User: How does a small helical protein grip a surface where greasy strand residues lie among acidic side chains? Covering the hydrophobic ones risks taking water away from the charges. The target is a DUF4258 domain-containing protein from Sporolactobacillus, and the binder is an 86-residue minibinder.

Target: MCNFNKDDFVEFMQQGFGIIIDRSLVGEESIILYKDELDDKLISKQQKSKLPDRIIVHIFSYNEKSEWLAGILCDENTNVPLVLICIKDGNQIVEKPISP

Starting binder: QNPESEAEREERDLRARKEKVKRKLEEMGADVSELNSLIDRLSPKQFRAFAKKFYYQLFLQGKKKSPEKIIEELKEAARKLLAEDQ

Predicted structure:
């Protein structure tokens, strides 16, 4: 999955959870961080060990009935997506490695 | 042209990352002036430890705690880091 965008987030939410998303209410931002700044409850140690030391995380948020966050962890230099995580109301519920 | 050294790039990156964190904190709707001052004082190593606590609070605890409680916990974490030898 290359270039996960807002439309991909809407589809992910609809197909994965049956949630109809108002696209205009989706927040989007990017954060550069080091992998050791991610708590083990955000991403498993196994997947974290496979990441580069420094990553860019593309974050999509949707806060209507529940607090939804999807994070696409990417190689900072190539923007290649490596792992998708999803957090609902403060609990990680999806961890999906993205393979070529 | 004189490319930035590794140390100079790390310092610039640290400053940018601190600013990003401060902006996120200001969006929370509580008084963050003291915490932002503490963040400015953190060394690179201290900031990475702080950032782990910050993203834990932001992503895993945001709905479970009031903004005021999160900010107080982050202030305590920053004070502890500043008080430690490293």
């Amino acid at each position: 999955m290359c270039n996960f965008n807002k439309d991909d987030f809407v589809e992910f939410m609809q197909q994965g959870f049956g949630i109809i998303i108002d696209r205009s209410l989706v927040g989007e931002e990017s954060i550069i961080l080091y992998k050791d700044e991610l708590d083990d409850k955000l991403i498993s140690k196994q997947q974290k060990s496979k990441l580069p030391d420094r990553i860019i995380v593309h974050i999509f948020s949707y806060n209507e009935k529940s607090e939804w966050l999807a994070g696409i962890l990417c190689d900072e230099n190539t923007n290649v997506p490596l792992v998708l995580i999803c957090i609902k109301d403060g609990n990680q519920i999806v961890e999906k490695p993205i393979s070529p | 042209q004189n490319p930035e050294s590794e140390a100079e790039r790390e310092e610039r990156d640290l400053r940018a990352r601190k600013e990003k964190v401060k902006r996120k904190l200001e969006e929370m709707g509580a008084d963050v002036s003291e915490l932002n001052s503490l963040i400015d004082r953190l060394s690179p190593k201290q900031f990475r430890a702080f950032a782990k606590k910050f993203y834990y609070q932001l992503f895993l605890q945001g709905k479970k705690k009031s903004p005021e409680k999160i900010i107080e916990e982050l202030k305590e974490a920053a004070r502890k880091l500043l008080a430690e030898d490293q």

Reply: The starting design meets that surface with helices 1 and 3, using both charged and nonpolar side chains. Every structure and binding effect described here is predicted by computation, not measured.

User: With the starting design as the template, what does K24->L do?

Reply: It is predicted to boost binding. In helix 1, the binder's K24 forms a salt bridge with target E29, whereas leucine rests against both E29 and I31. Nonpolar contact may be worth more here than the ion pair, especially as the binder's K20 also pairs with E29. This mutant becomes the template.

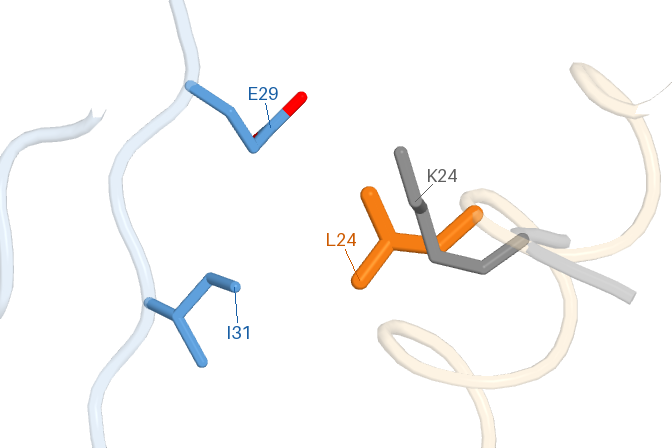
K24->L beside target E29 and I31, with the old side chain gray, the new one orange and target residues blue. The close-ups each come from a single predicted structure, whose polar contacts are dashed; only those that persist from model to model count as bonds in the text.

User: What about Y55->F with K63->A?

Reply: The pair is predicted to stabilize the complex, and both mutations enter the template. In helix 3, F55 keeps the tyrosine's contacts with target I31 and L33 and adds E37. A63 retains a backbone hydrogen bond to target E67 and touches D89, but loses the lysine's bond to the backbone of target N63. Shedding a hydroxyl may suit the greasy strand, though neither mutation can take sole credit.

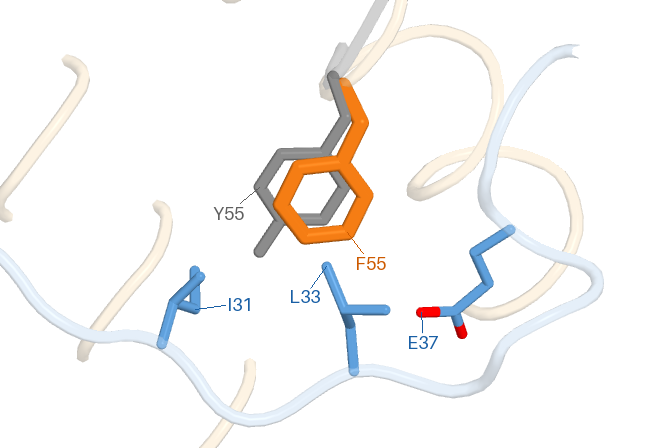
Y55->F with target I31, L33 and E37.

User: How does A51->H fare?

Reply: It is inferior by the score. The helix 3 alanine touches target E37, while histidine hydrogen-bonds to it and also reaches I31 and L33. The binder's K20 loses target I31 and F55 shifts its contacts, so the ring may crowd its neighbors.

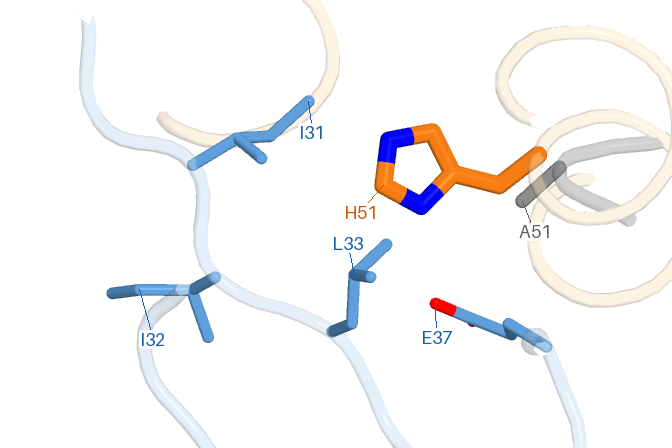
A51->H with target I31, I32, L33 and E37.

User: And L24->Y?

Reply: Tyrosine is predicted to diminish binding. In the current template, the binder's L24 touches only target E29, and the ring adds I31. That extra contact does not explain the decline, so the template keeps leucine.

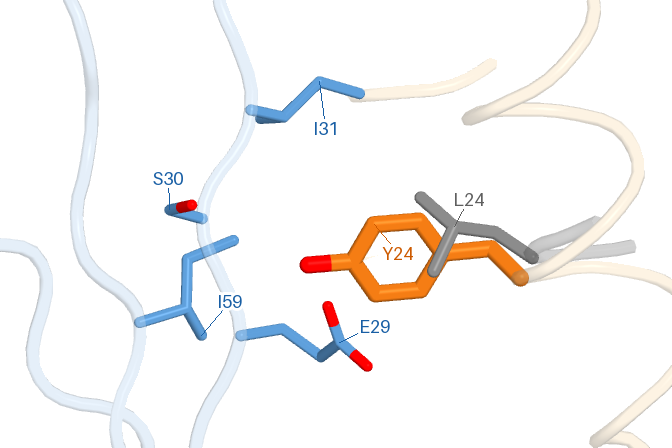
L24->Y with target E29, S30, I31 and I59.

User: What happens with K52->N and F59->V?

Reply: This mutant is predicted to be strongly deleterious, and it has no reliable bound structure. In the template's helix 3, K52 lies against target E37 and F59 against target L42 and I59. Valine may be too short for that hydrophobic patch, and asparagine removes a charge near an acid. Either could be responsible.

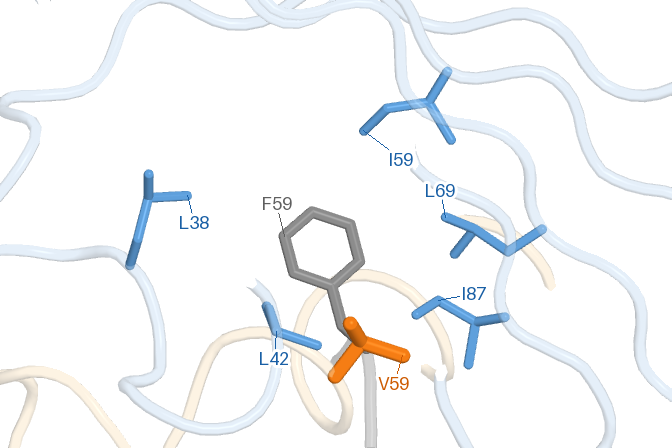
F59->V with target L38, L42, I59, L69 and I87.

User: How about L24->N with F55->I?

Reply: Together they are predicted to destabilize the complex severely, leaving its arrangement uncertain. The template's L24 covers target E29, and its F55 spans I31, L33 and E37. Asparagine is polar and favors helices less than leucine, while isoleucine lacks the ring's reach, so both positions may suffer.

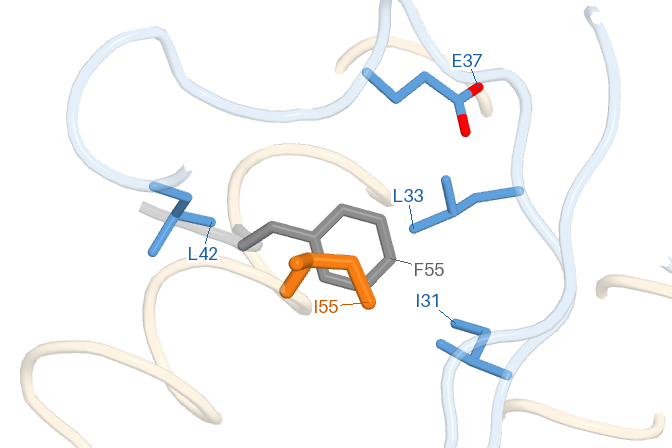
F55->I with target I31, L33, E37 and L42.

User: What do D13->G and R48->N do?

Reply: They are far inferior by the score, with no trustworthy placement of the binder. D13 in helix 1 pairs with target R54, and R48 in helix 3 lies on target Y34 while pairing with D36 and E37. The mutant removes both charges, and glycine may also loosen its helix.

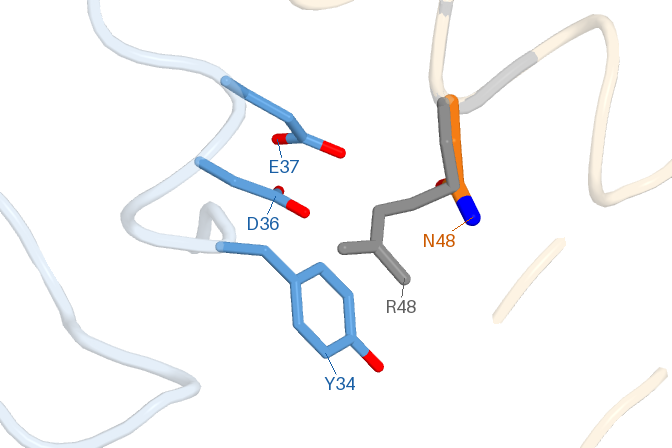
R48->N laid onto the template's pose, with target Y34, D36 and E37.

User: And Y56->F with K64->Y?

Reply: The combination is predicted to diminish binding. In helix 3, F56 touches target D39 just as tyrosine does. K64 rests on target G90, whereas Y64 lies against D89 and hydrogen-bonds to its backbone and to N91. The contacts offer no clear cause, though losing a positive charge near an acidic loop may matter.

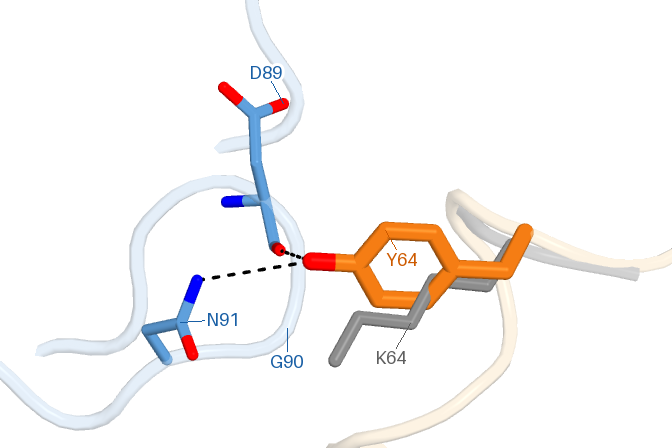
K64->Y with target D89, G90 and N91.

User: What comes of F59->M with G62->S?

Reply: This pair is predicted to be beneficial and joins the template. The binder's M59 keeps the ring's contacts with target L42 and I59 and adds L69 and I87. Further along helix 3, G62 only grazes target E67, but serine hydrogen-bonds to it. A flexible chain may fit the hydrophobic patch better, and serine may steady the helix, but their shares cannot be separated.

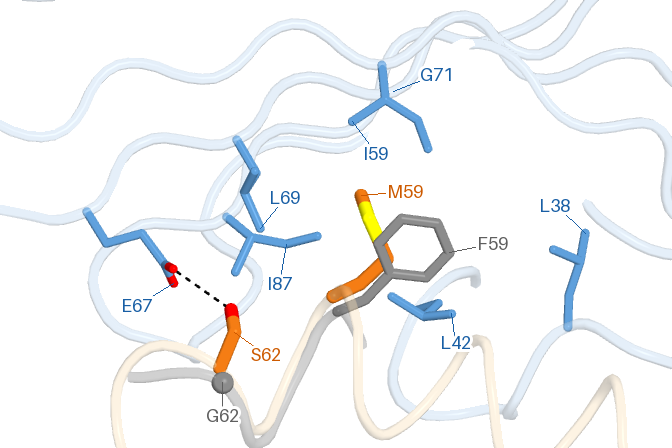
F59->M and G62->S with target L38, L42, I59, E67, L69, G71 and I87.

User: What about F55->Y with L60->M?

Reply: They are predicted to destabilize the complex. The template's F55 now touches target I31, L33, L38, L42, V57 and I59, and tyrosine keeps only I31 and L33. The binder's M60 retains target K41 and L42 but trades I87 for N91 and Q92, and S62 loses its bond to target E67. The hydroxyl plausibly fits poorly among nonpolar residues, though methionine may contribute.

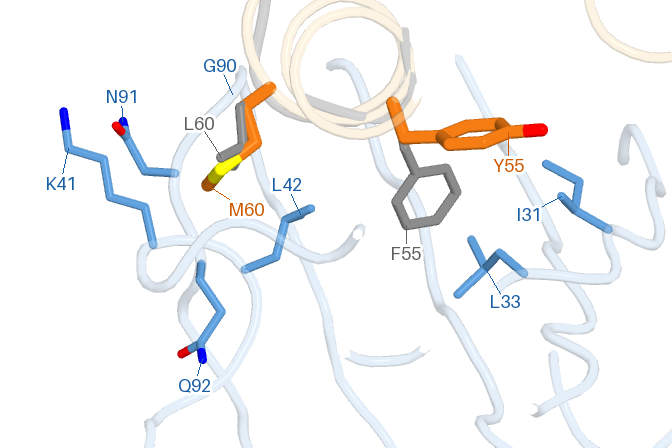
F55->Y and L60->M with target I31, L33, K41, L42, G90, N91 and Q92.

User: And R48->E with F55->Y?

Reply: A large drop in binding is predicted, and the mutant cannot be placed with confidence. Glutamate puts a negative charge where the binder's R48 pairs with target D36 and E37, while tyrosine again brings a hydroxyl to the greasy patch. Charge repulsion could explain why this mutant fares worse than the previous one.

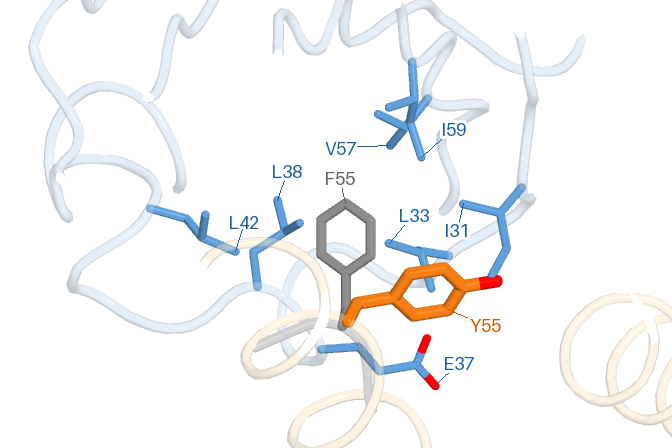
F55->Y laid onto the template's pose, with target I31, L33, E37, L38, L42, V57 and I59.

User: How does L24->A compare?

Reply: Alanine is inferior by the score. It scarcely reaches target E29 or I31, whereas leucine sits against E29, and the binder's K20 loses its salt bridge to that glutamate. With lysine and tyrosine also trailing leucine, the position seems to prefer a medium-sized nonpolar chain.

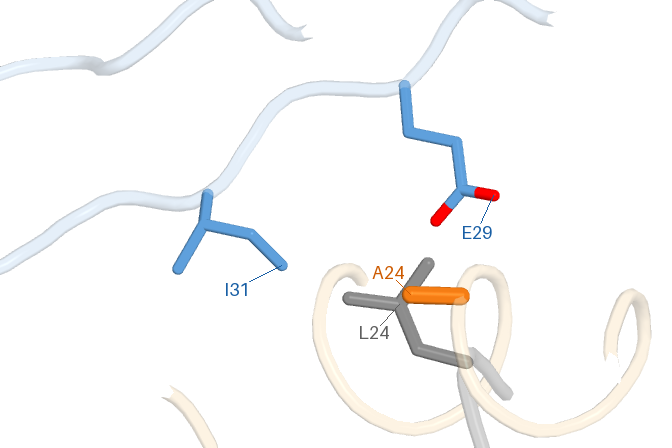
L24->A with target E29 and I31.

User: What does L58->P do?

Reply: Proline is predicted to be highly deleterious, and no dependable complex emerges. The binder's L58 only brushes target I59 and L69, so lost contact is an unlikely cause. Proline lacks a backbone amide hydrogen and probably distorts helix 3 between F55 and M59.

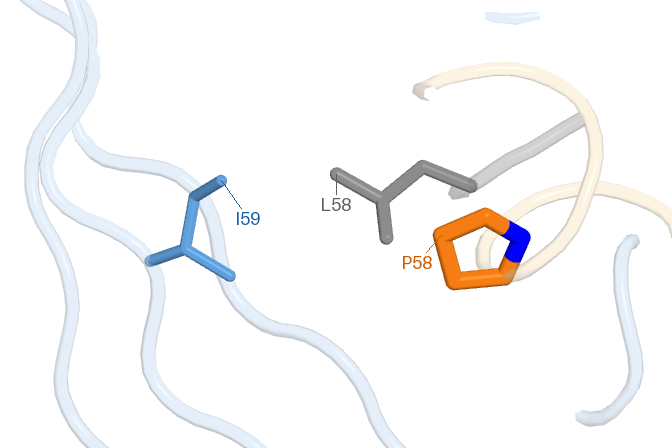
L58->P with target I59.

User: And E27->K with L60->V?

Reply: The pair is predicted to be about neutral, so the template stands. In helix 1, K27 turns a repulsion with target E29 into a salt bridge. In helix 3, V60 gives up leucine's contacts with target K41, L42 and I87 and touches G90. A gain and a loss may cancel, or both may be small.

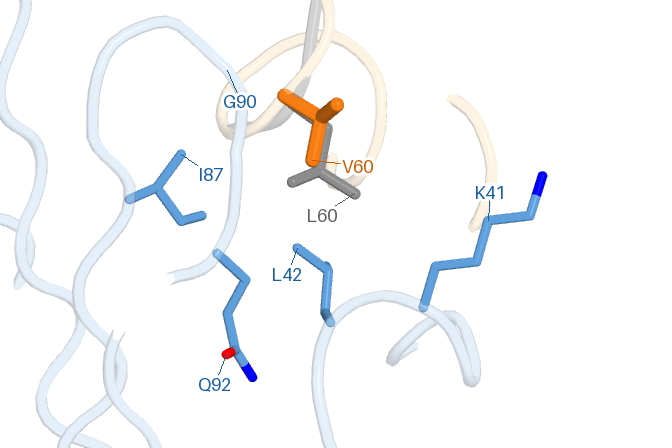
L60->V with target K41, L42, I87, G90 and Q92.

User: What is the effect of R17->T?

Reply: It is predicted to diminish binding sharply, with no credible bound structure. From helix 1, R17 hydrogen-bonds to the backbone of target I32, lies on Y34 and pairs with E37. Threonine is probably too short for these roles and has no charge. The arginine appears valuable despite its closeness to target R54.

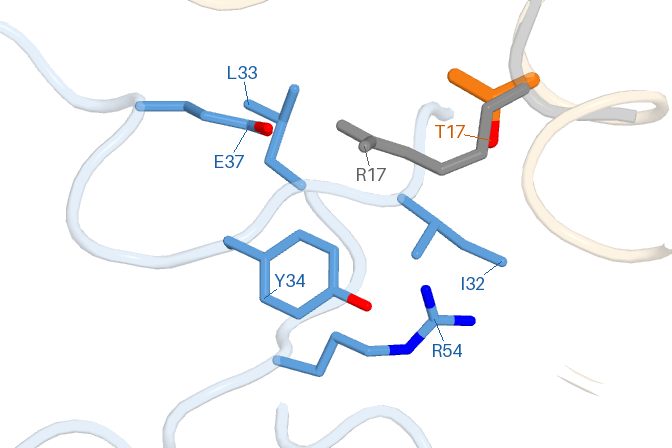
R17->T laid onto the template's pose, with target I32, L33, Y34, E37 and R54.

User: How about K18->L with A63->G?

Reply: The score rates this mutant far inferior, and its placement is unresolved. K18 in helix 1 has no consistent target contact, while A63 touches target E67 and D89 and bonds to E67 through the backbone. Glycine removes the methyl group and may fray helix 3, but an exposed leucine could also disturb the binder.

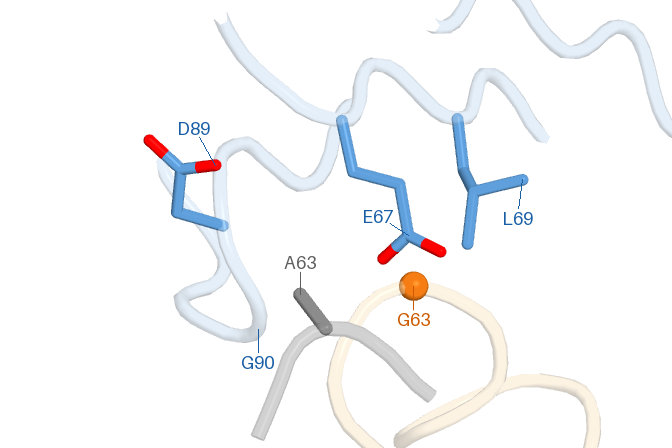
A63->G laid onto the template's pose, with target E67, L69, D89 and G90.

User: And R17->V with K52->N?

Reply: They are predicted to destabilize the complex greatly, and the binder has no reliable position. Valine cannot reproduce arginine's polar contacts with target I32 and E37, and asparagine removes another positive charge beside E37. The threonine mutant suggests that losing R17 could suffice, so the cost of K52->N remains unknown.

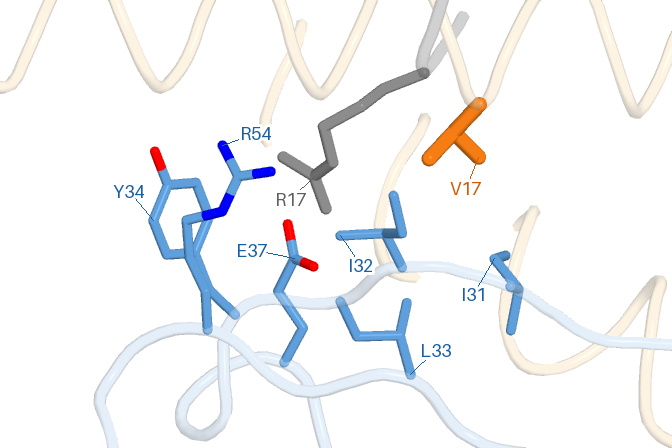
R17->V with target I31, I32, L33, Y34, E37 and R54.

User: What do Y56->I and S62->R give?

Reply: This mutant is predicted to be markedly deleterious. The binder's I56 still touches target D39. R62 exchanges serine's hydrogen bond to target E67 for a salt bridge with E29 and contact with L69, while the binder's K64 loses its bond to target N91. The long arginine may displace this end of helix 3, though isoleucine could share the blame.

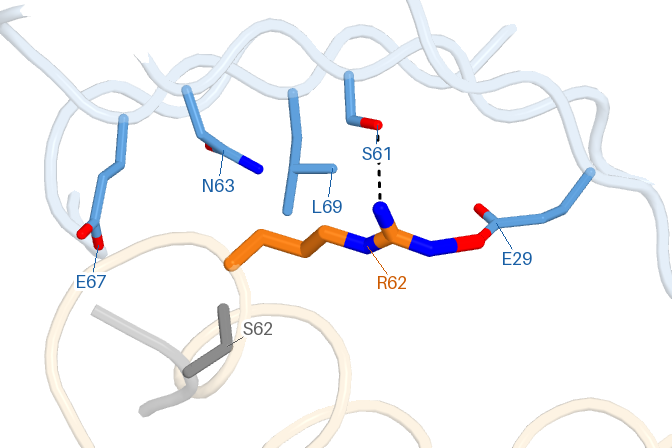
S62->R, with the old binder laid onto the new pose, beside target E29, S61, N63, E67 and L69.

User: Which design is best overall?

Reply: It is the template carrying K24->L, Y55->F, F59->M, G62->S and K63->A. It is far superior to the start by the score, and its interface is predicted with confidence.

Final binder: QNPESEAEREERDLRARKEKVKRLLEEMGADVSELNSLIDRLSPKQFRAFAKKFFYQLMLQSAKKSPEKIIEELKEAARKLLAEDQ

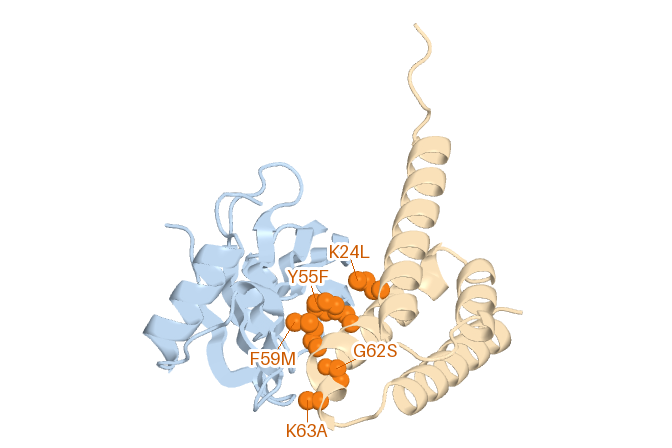
The whole final complex, with the target pale blue, the binder pale orange and side chains that differ from the start as orange spheres.

User: So what does this target want from a binder?

Reply: The predictions favor a nonpolar center on an unbroken helix 3. The binder's F55 and M59 cover the patch around target I31, L33, L42, I59 and L69, with L60 alongside. Small residues, S62 and A63, suit the edge at target E67, and a medium-sized aliphatic chain at binder position 24 suits target E29.

Around that center, they favor long positive side chains facing the target's acids. The clearest case is the binder's R17 at target E37. The support for the binder's R48, and for its D13 opposite target R54, comes only from paired mutations.

The predictions argue against shortening R17, putting proline at binder position 58, enlarging A51 to histidine or replacing L24 with alanine or tyrosine. Less certainly, they disfavor a hydroxyl on F55, beta-branched residues at binder positions 55 and 59, an acid at 48 and a long chain at 62. Added contacts alone do not ensure better predicted binding.